# Minibinder design against a Thermoprotei transposase

The target was a transposase from Thermoprotei.

Target sequence: MSKVRIIDGYRRILAVQREYVEELKEYNNLVKKFGFYLKPTHVVSVKGKKYIYHGRYWWKITYVREHGKTKVKWKYVGKDVPRGLPQPPRNPLKGLNYMREGNDVILNLDSFSKFKHIFYGLKLVIKE

Starting binder sequence: QTAEERAEASQRAENRLKRIRSILEDMLKNGNLDQEKIPFLYMEYSEIVDDLKELGSISEEQKKLISEIEDLFVELLDRIFQ

The predicted pose of the binder on its target:
């Protein structure tokens, strides 16, 4: 599987999604009242390596009392909007998945092809 | 929660970890690197580890199993992204 390293790609991803992140923040202030939270990414972090998946990751937030303390528990509930909640702002990066190394990102060529427009002007290193 | 209830919950968590290990091993052996499954498996794995931590102890066997699972995740993800 051919891969592409994009120099400074992570900084570009942050810049591209800035407006969406602000819209999502307002949306989440609303849906938290119903015990839900929408995360735009999921991060797999193992043995010092980070892999980032952009999408829709719905969580249910519950408060559990143990030994006089209140603990917050997060339970993943799916990719679909919970019933009764308004539609979220559209994630412009849905389906973008990559390994992050500092400010660089590494992703397969098929995923790069779908998102190459956001990386316009950046240095690319093609592997394989 | 009694000591017996904690031991049963710990064994259930361990059995769930063994299932995840088996799934990851099969993905590696078959070469079928299903990117959509990996973040879901990692979410389930993370939940189980958190449950074990809340039970107050993680056995040496469970620590070895956790390390094996993390090595499998690294191997899968390296094949996909590196």
């Amino acid at each position: 599987m051919s891969k592409v390293r994009i120099i400074d790609g992570y900084r570009r991803i942050l810049a591209v999604q800035r407006e969406y992140v602000e819209e999502l923040k307002e949306y989440n202030n609303l849906v938290k009242k119903f015990g839900f939270y929408l995360k735009p990414t999921h991060v797999v972090s193992v043995k010092g390596k980070k892999y980032i998946y952009h999408g829709r990751y719905w969580w249910k937030i519950t408060y559990v009392r143990e030994h006089g303390k209140t603990k917050v528990k997060w339970k993943y509930v799916g990719k679909d909007v919970p019933r009764g909640l308004p539609q979220p702002p559209r994630n412009p990066l849905k389906g973008l998945n990559y390994m992050r190394e500092g400010n660089d990102v590494i992703l397969n060529l098929d995923s790069f092809s779908k998102f190459k427009h956001i990386f316009y002007g950046l240095k690319l290193v093609i592997k394989e | 929660q009694t000591a017996e209830e904690r031991a049963e919950a710990s064994q259930r968590a361990e059995n769930r970890l063994k299932r995840i290990r088996s799934i990851l091993e099969d993905m590696l052996k078959n070469g079928n690197l299903d990117q959509e499954k990996i973040p879901f498996l990692y979410m389930e794995y993370s939940e189980i580890v958190d449950d074990l931590k809340e039970l107050g102890s993680i056995s040496e066997e469970q620590k070895k199993l956790i390390s094996e699972i993390e090595d499998l995740f690294v191997e899968l993800l390296d094949r996909i992204f590196q």

All structures were computed, and the effect of each edit was inferred from a prediction of the interface rather than measured.

## 1. D78Q

The D78Q edit, in the binder's third helix, left predicted binding essentially unchanged. Asp78 had formed a salt bridge with target Lys49 and a hydrogen bond to target Tyr51, whereas the neutral glutamine made no consistent contact. Binder Phe81 picked up packing against target Tyr53. The aspartate's polar bonds appeared dispensable, and the starting design remained the current lead.

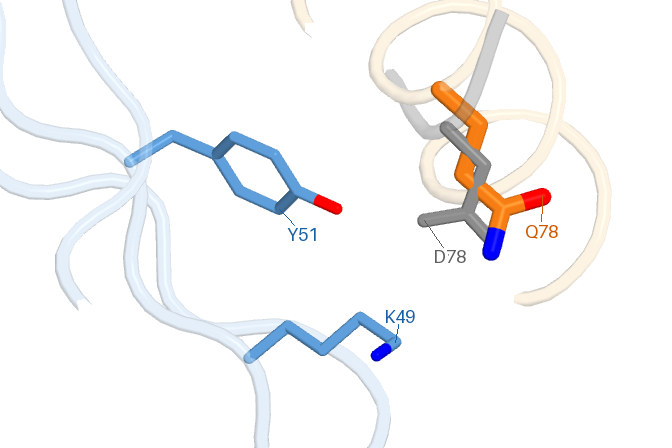
D78Q near target Lys49 and Tyr51, with the old side chain in gray, the new one in orange and target residues in blue. Only one of the repeated predictions is pictured each time, with dashes for its possible hydrogen bonds; the text follows the consensus of the predictions, so the two can differ.

## 2. F81L

Predicted affinity fell with F81L. Near the end of the third helix, Phe81 had rested against target Tyr51, Asn97, Tyr98 and Met99. Leucine kept only the Tyr51 packing, although its backbone formed a hydrogen bond with that of target Asn108. Binder Glu70 and Leu77 gained contact with target Val46 and Val44, respectively, but this apparently did not replace the ring's broad coverage.

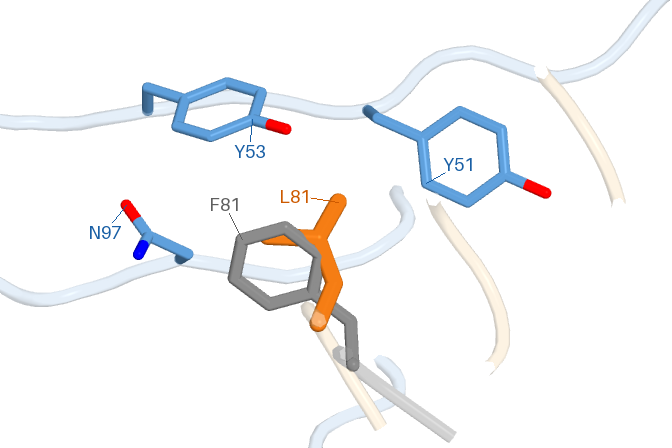
F81L with target Tyr51, Tyr53 and Asn97, the old binder overlaid on the new pose.

## 3. Q35S

Q35S, in the second helix, made little difference to predicted affinity. Gln35 had only grazed target Tyr53, Asn97 and Asn108, and the shorter serine still brushed Tyr53. With so little contact to lose, a smaller polar residue seemed to serve equally well. The edit was not kept.

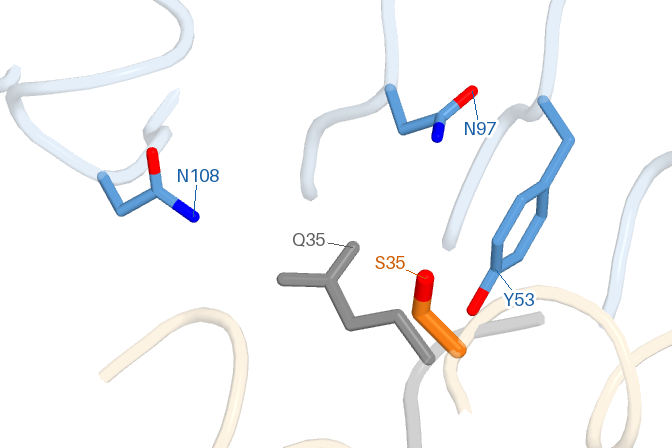
Q35S beside target Tyr53, Asn97 and Asn108.

## 4. Q82N

Predicted binding was unchanged by Q82N, at the binder's C-terminus. Both amides lay at the fringe of target Lys3, Lys49 and Met99, so shortening the side chain probably disturbed little. The current lead stayed in place.

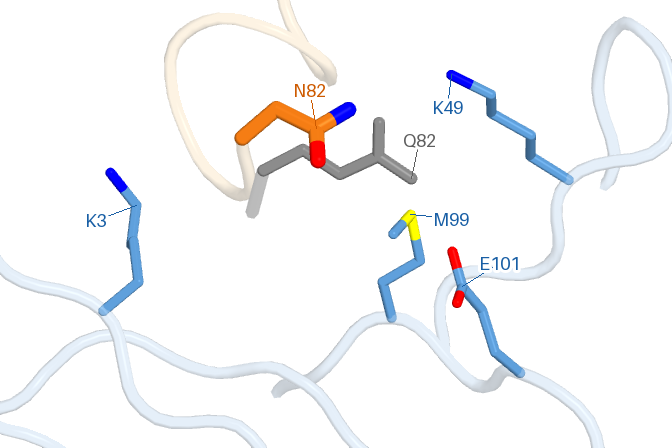
Q82N with target Lys3, Lys49, Met99 and Glu101.

## 5. F81V

The F81V edit was expected to reduce affinity. The variant could not be placed reliably on the target, leaving its contacts unknown. A short, branched valine would be unlikely to span the surface from target Tyr51 to Met99 that phenylalanine had covered.

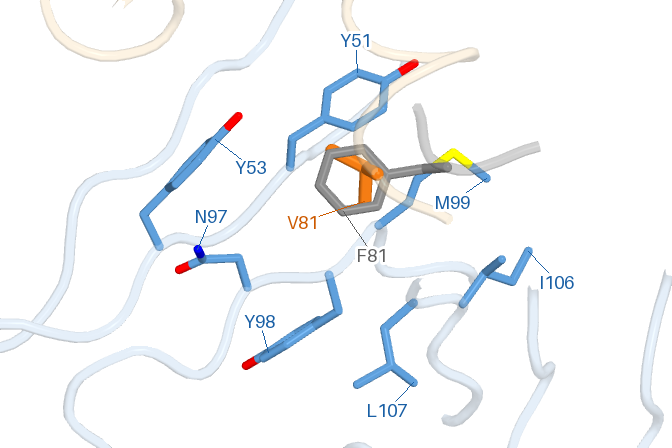
F81V overlaid on the earlier design's pose, with target residues including Tyr51, Asn97, Tyr98 and Met99.

## 6. E54D

With E54D, in the second helix, predicted affinity held steady. Aspartate preserved the salt bridge that Glu54 had made with target Lys73, but also sat close to the like charge of target Glu66. Any repulsion was apparently small or offset, as binder Leu77 and Phe81 gained packing on target Val44 and Tyr53, respectively. The edit was not adopted.

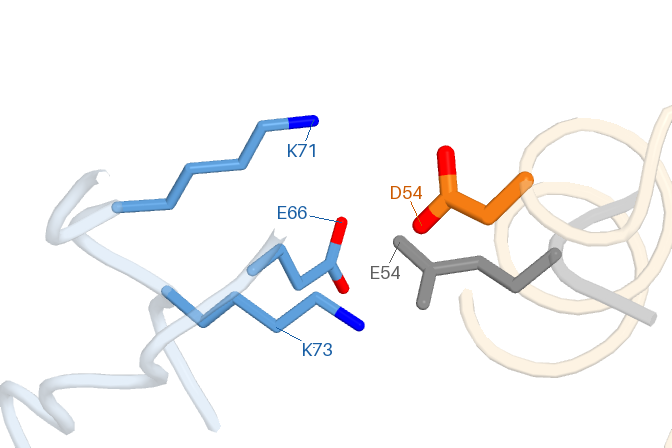
E54D near target Glu66, Lys71 and Lys73.

## 7. F81W

F81W left predicted affinity about where it was. Tryptophan retained the contacts with target Tyr51, Asn97, Tyr98 and Met99 and extended to Leu107. Elsewhere, the backbone of binder Pro39 gained a hydrogen bond to target His42, while binder Asp78 lost its bond to Tyr51. Unlike leucine or valine, another aromatic residue could stand in for Phe81, but the larger ring offered no net benefit and was not kept.

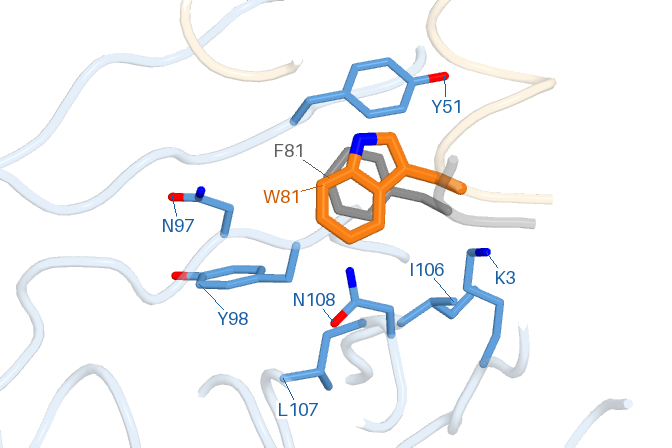
F81W among target residues including Tyr51, Asn97, Tyr98 and Leu107.

## 8. Q35F

Predicted binding was reduced by Q35F. The model gave no dependable arrangement for the complex, so contacts could not explain the result. Since glutamine and serine were both tolerated, a bulky nonpolar ring may have fitted poorly beside target Tyr53, Asn97 and Asn108.

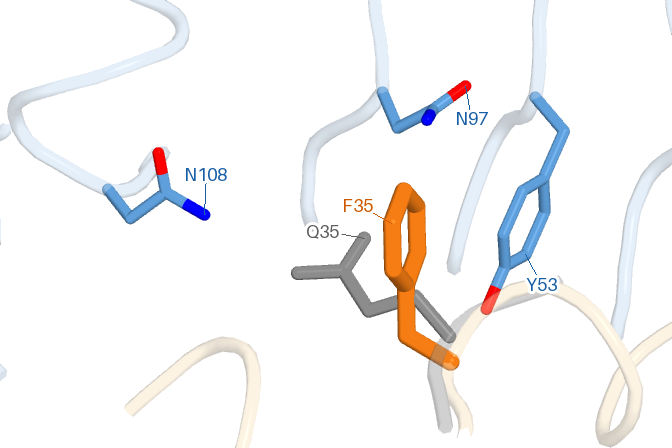
Q35F with target Tyr53, Asn97 and Asn108.

## 9. F81N

Predicted affinity decreased with F81N, and the binder's position on the target became uncertain. Asparagine is small and polar, with little surface to lay against target Tyr51, Tyr98 and Met99. Taken together, the edits at position 81 suggested a need for a large aromatic side chain. The starting design was still the current lead.

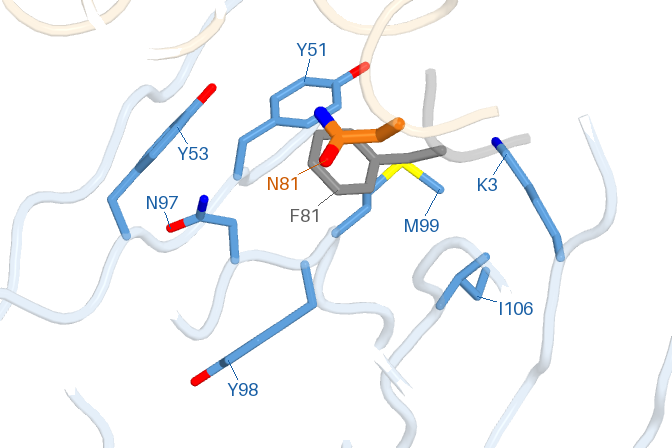
F81N with target residues including Tyr51, Asn97, Tyr98 and Met99.

## 10. V74A

Predicted affinity rose sharply with V74A, in the third helix. Val74 had leaned on target Val46 and Lys47, and alanine kept the Lys47 contact. New packing appeared elsewhere, with binder Leu77 reaching target Val46 and binder Ile38 and Phe81 both meeting target Tyr53, although binder Asp78 lost its hydrogen bond to target Tyr51.

Alanine favors a helix more than the β-branched valine does, and its small size may have let the binder settle more snugly against the target. This variant became the current lead.

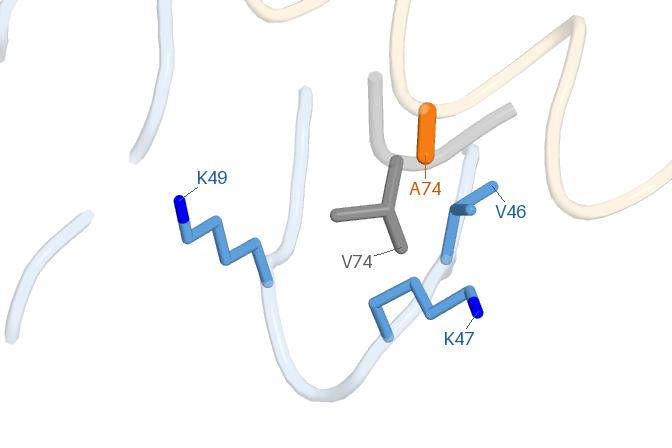
V74A facing target Val46, Lys47 and Lys49.

## 11. D78E

On the new background, D78E had no appreciable effect on predicted binding. Glutamate kept the charge but lost the salt bridge to target Lys49, only skimming that residue and Tyr51. Binder Gln82 formed a hydrogen bond to Lys49 instead, and binder Ala74 lost contact with target Lys47. The salt bridge again seemed optional, and Asp78 stayed.

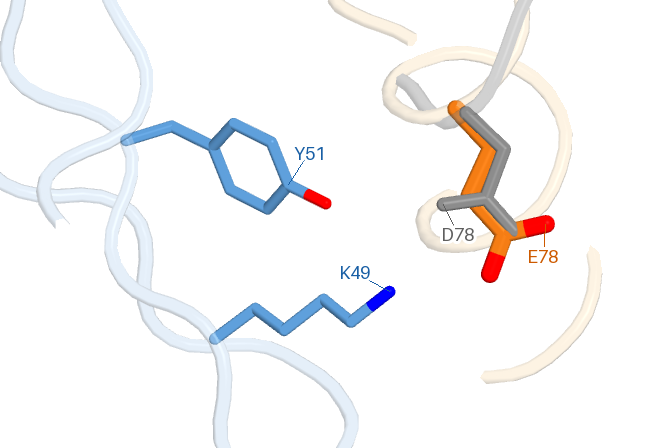
D78E near target Lys49 and Tyr51.

## 12. Y42H

The Y42H edit, in the second helix, was expected to enhance affinity. Tyr42 had lain against target Val44 and hydrogen-bonded to the backbone of target Ser45. The histidine kept the Val44 contact and bonded instead to the target's own His42. Binder Asp78 regained its bond to target Tyr51, and binder Phe81 reached target Leu107. On the other hand, binder Phe73 and Leu77 came away from target Val46, and binder Glu54 moved near the like-charged target Glu66.

Histidine can donate or accept a hydrogen bond while still offering a flat face for packing, which plausibly suited this partly polar spot. The variant, carrying V74A and Y42H, became the current lead.

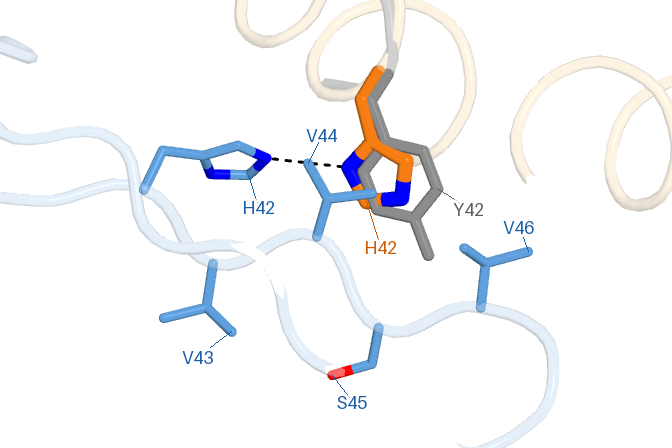
Y42H against the target stretch from His42 to Val46.

## 13. S46E

Predicted affinity was little changed by S46E, also in the second helix. Ser46 had made no lasting contact, and glutamate came only marginally within reach of target His42. Binder Leu77 gained packing against target Tyr53. The added charge found no firm partner, which may explain the neutral result, and the edit was dropped.

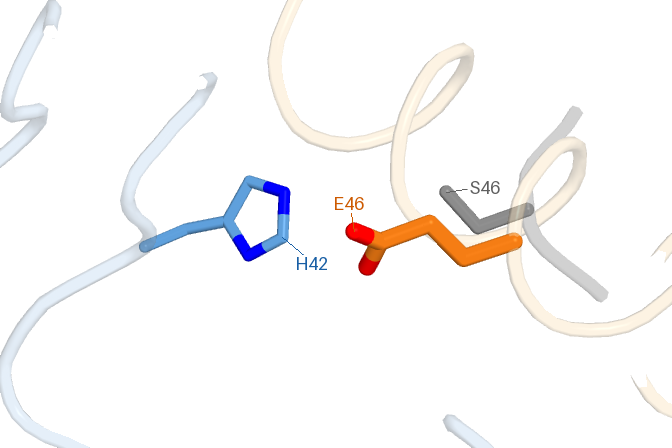
S46E near target His42.

## 14. M43I

M43I improved predicted binding. In the second helix, isoleucine occupied the same aromatic patch as methionine, formed by target His42, Tyr57, Trp59 and Tyr76. The new contacts lay elsewhere: binder Glu47 hydrogen-bonded to the backbone of target Tyr76, and the backbone of binder Arg79 bonded to target Lys3.

The shorter, less flexible isoleucine may have seated the helix better, though its own list of partners did not explain the gain. M43I joined V74A and Y42H in the current lead.

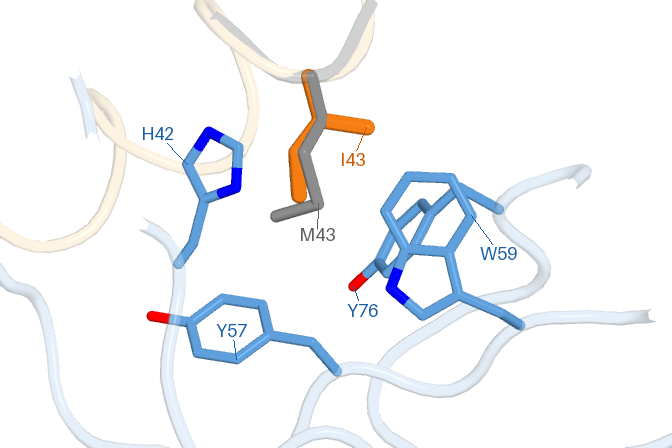
M43I with target His42, Tyr57, Trp59 and Tyr76.

## 15. E54D

Repeated on this background, E54D left predicted binding unchanged. The salt bridge to target Lys73 survived, while the backbone bond from binder Arg79 to target Lys3 disappeared. Either acidic residue could apparently reach the flexible lysine, and Glu54 was retained.

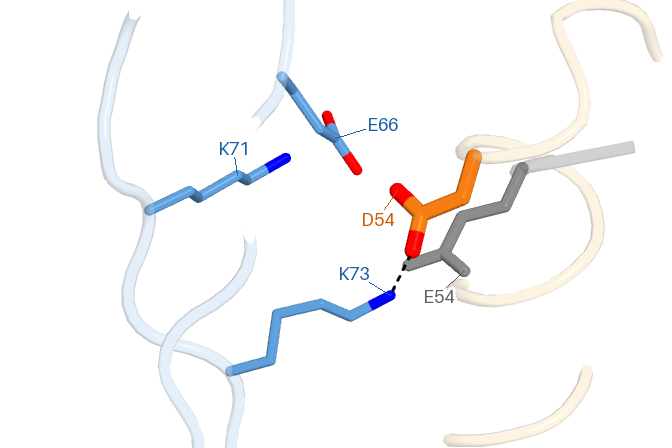
E54D with target Glu66, Lys71 and Lys73.

## 16. D71N

Predicted affinity neither rose nor fell appreciably with D71N, in the third helix. The salt bridge between Asp71 and target Lys47 gave way to a hydrogen bond from asparagine to the same lysine. A neutral polar partner seemed sufficient, but the edit was not carried forward.

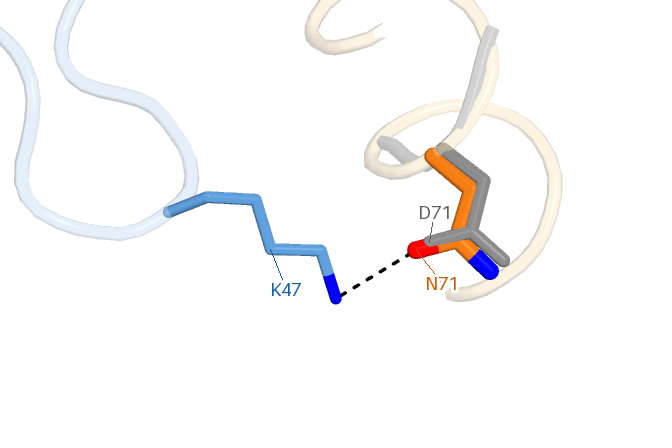
D71N beside target Lys47.

## 17. D78N

D78N produced about the same predicted affinity as the current lead. Asparagine lost the salt bridge to target Lys49 and the hydrogen bond to target Tyr51, making only slight contact with either. The bond between binder Arg79 and target Lys3 also went. As with glutamine and glutamate, these losses cost little, perhaps because water competes for polar groups at a protein's surface. Asp78 was kept.

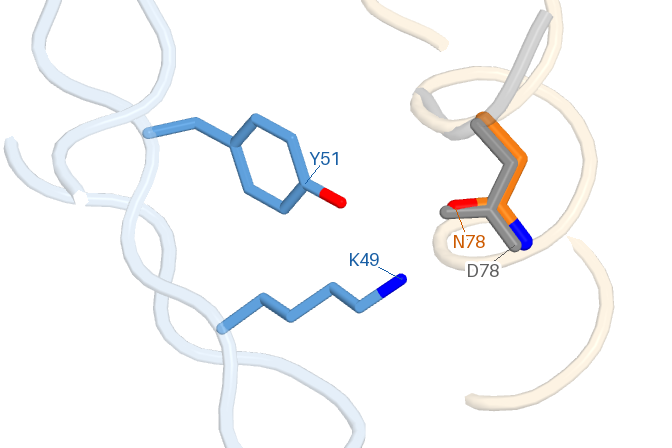
D78N with target Lys49 and Tyr51.

## 18. E70D

Predicted binding stayed level with E70D, in the third helix. Glu70 had only brushed target Ser45 and Val46, and the shorter aspartate lightly touched Val46 alone. The position appeared peripheral, and the current lead was unchanged.

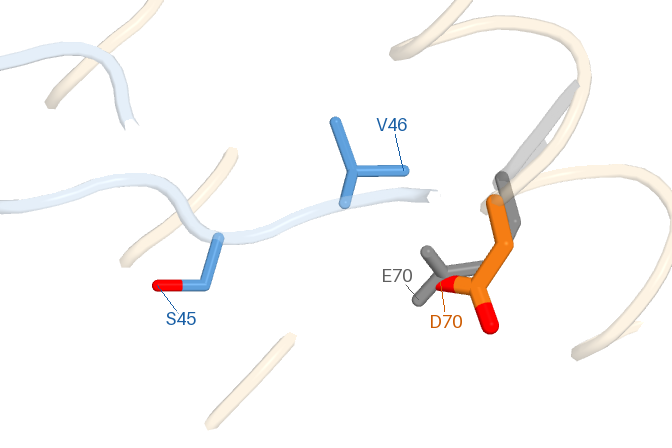
E70D near target Ser45 and Val46.

## Final design

The best design was variant 14, which combined V74A, Y42H and M43I. Its interface was modelled with confidence, and its predicted affinity was far above that of the starting binder.

Final sequence: QTAEERAEASQRAENRLKRIRSILEDMLKNGNLDQEKIPFLHIEYSEIVDDLKELGSISEEQKKLISEIEDLFAELLDRIFQ

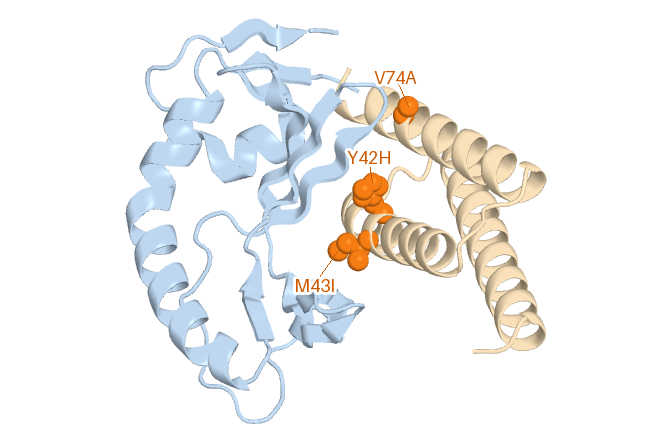
The final complex, with the target in pale blue, the binder in pale orange and side chains that differ from the start as orange spheres.

## What the predictions favored

The predictions favored close packing by the binder's second and third helices against the target's strands. Binder position 81 needed a large aromatic residue over target Tyr51, Asn97, Tyr98 and Met99, with phenylalanine and tryptophan both serving. At position 74, facing target Val46 and Lys47, a small alanine gave the largest predicted gain.

On the second helix, histidine was preferred to tyrosine at position 42, where it bonded to target His42 and packed against Val44. Isoleucine was preferred to methionine at position 43, against target His42, Tyr57, Trp59 and Tyr76. Binder Ile38, Pro39, Phe40 and Leu77 supplied further packing but were never varied.

Polar positions were more forgiving. Binder position 54 accepted either acid opposite target Lys73, and positions 71 and 78 tolerated losing their salt bridges to target Lys47 and Lys49. The edits tried at binder positions 46, 70 and 82 made little difference. The changes to avoid, according to the predictions, were smaller, nonaromatic residues at position 81 and a bulky phenylalanine at position 35, where glutamine or serine sufficed.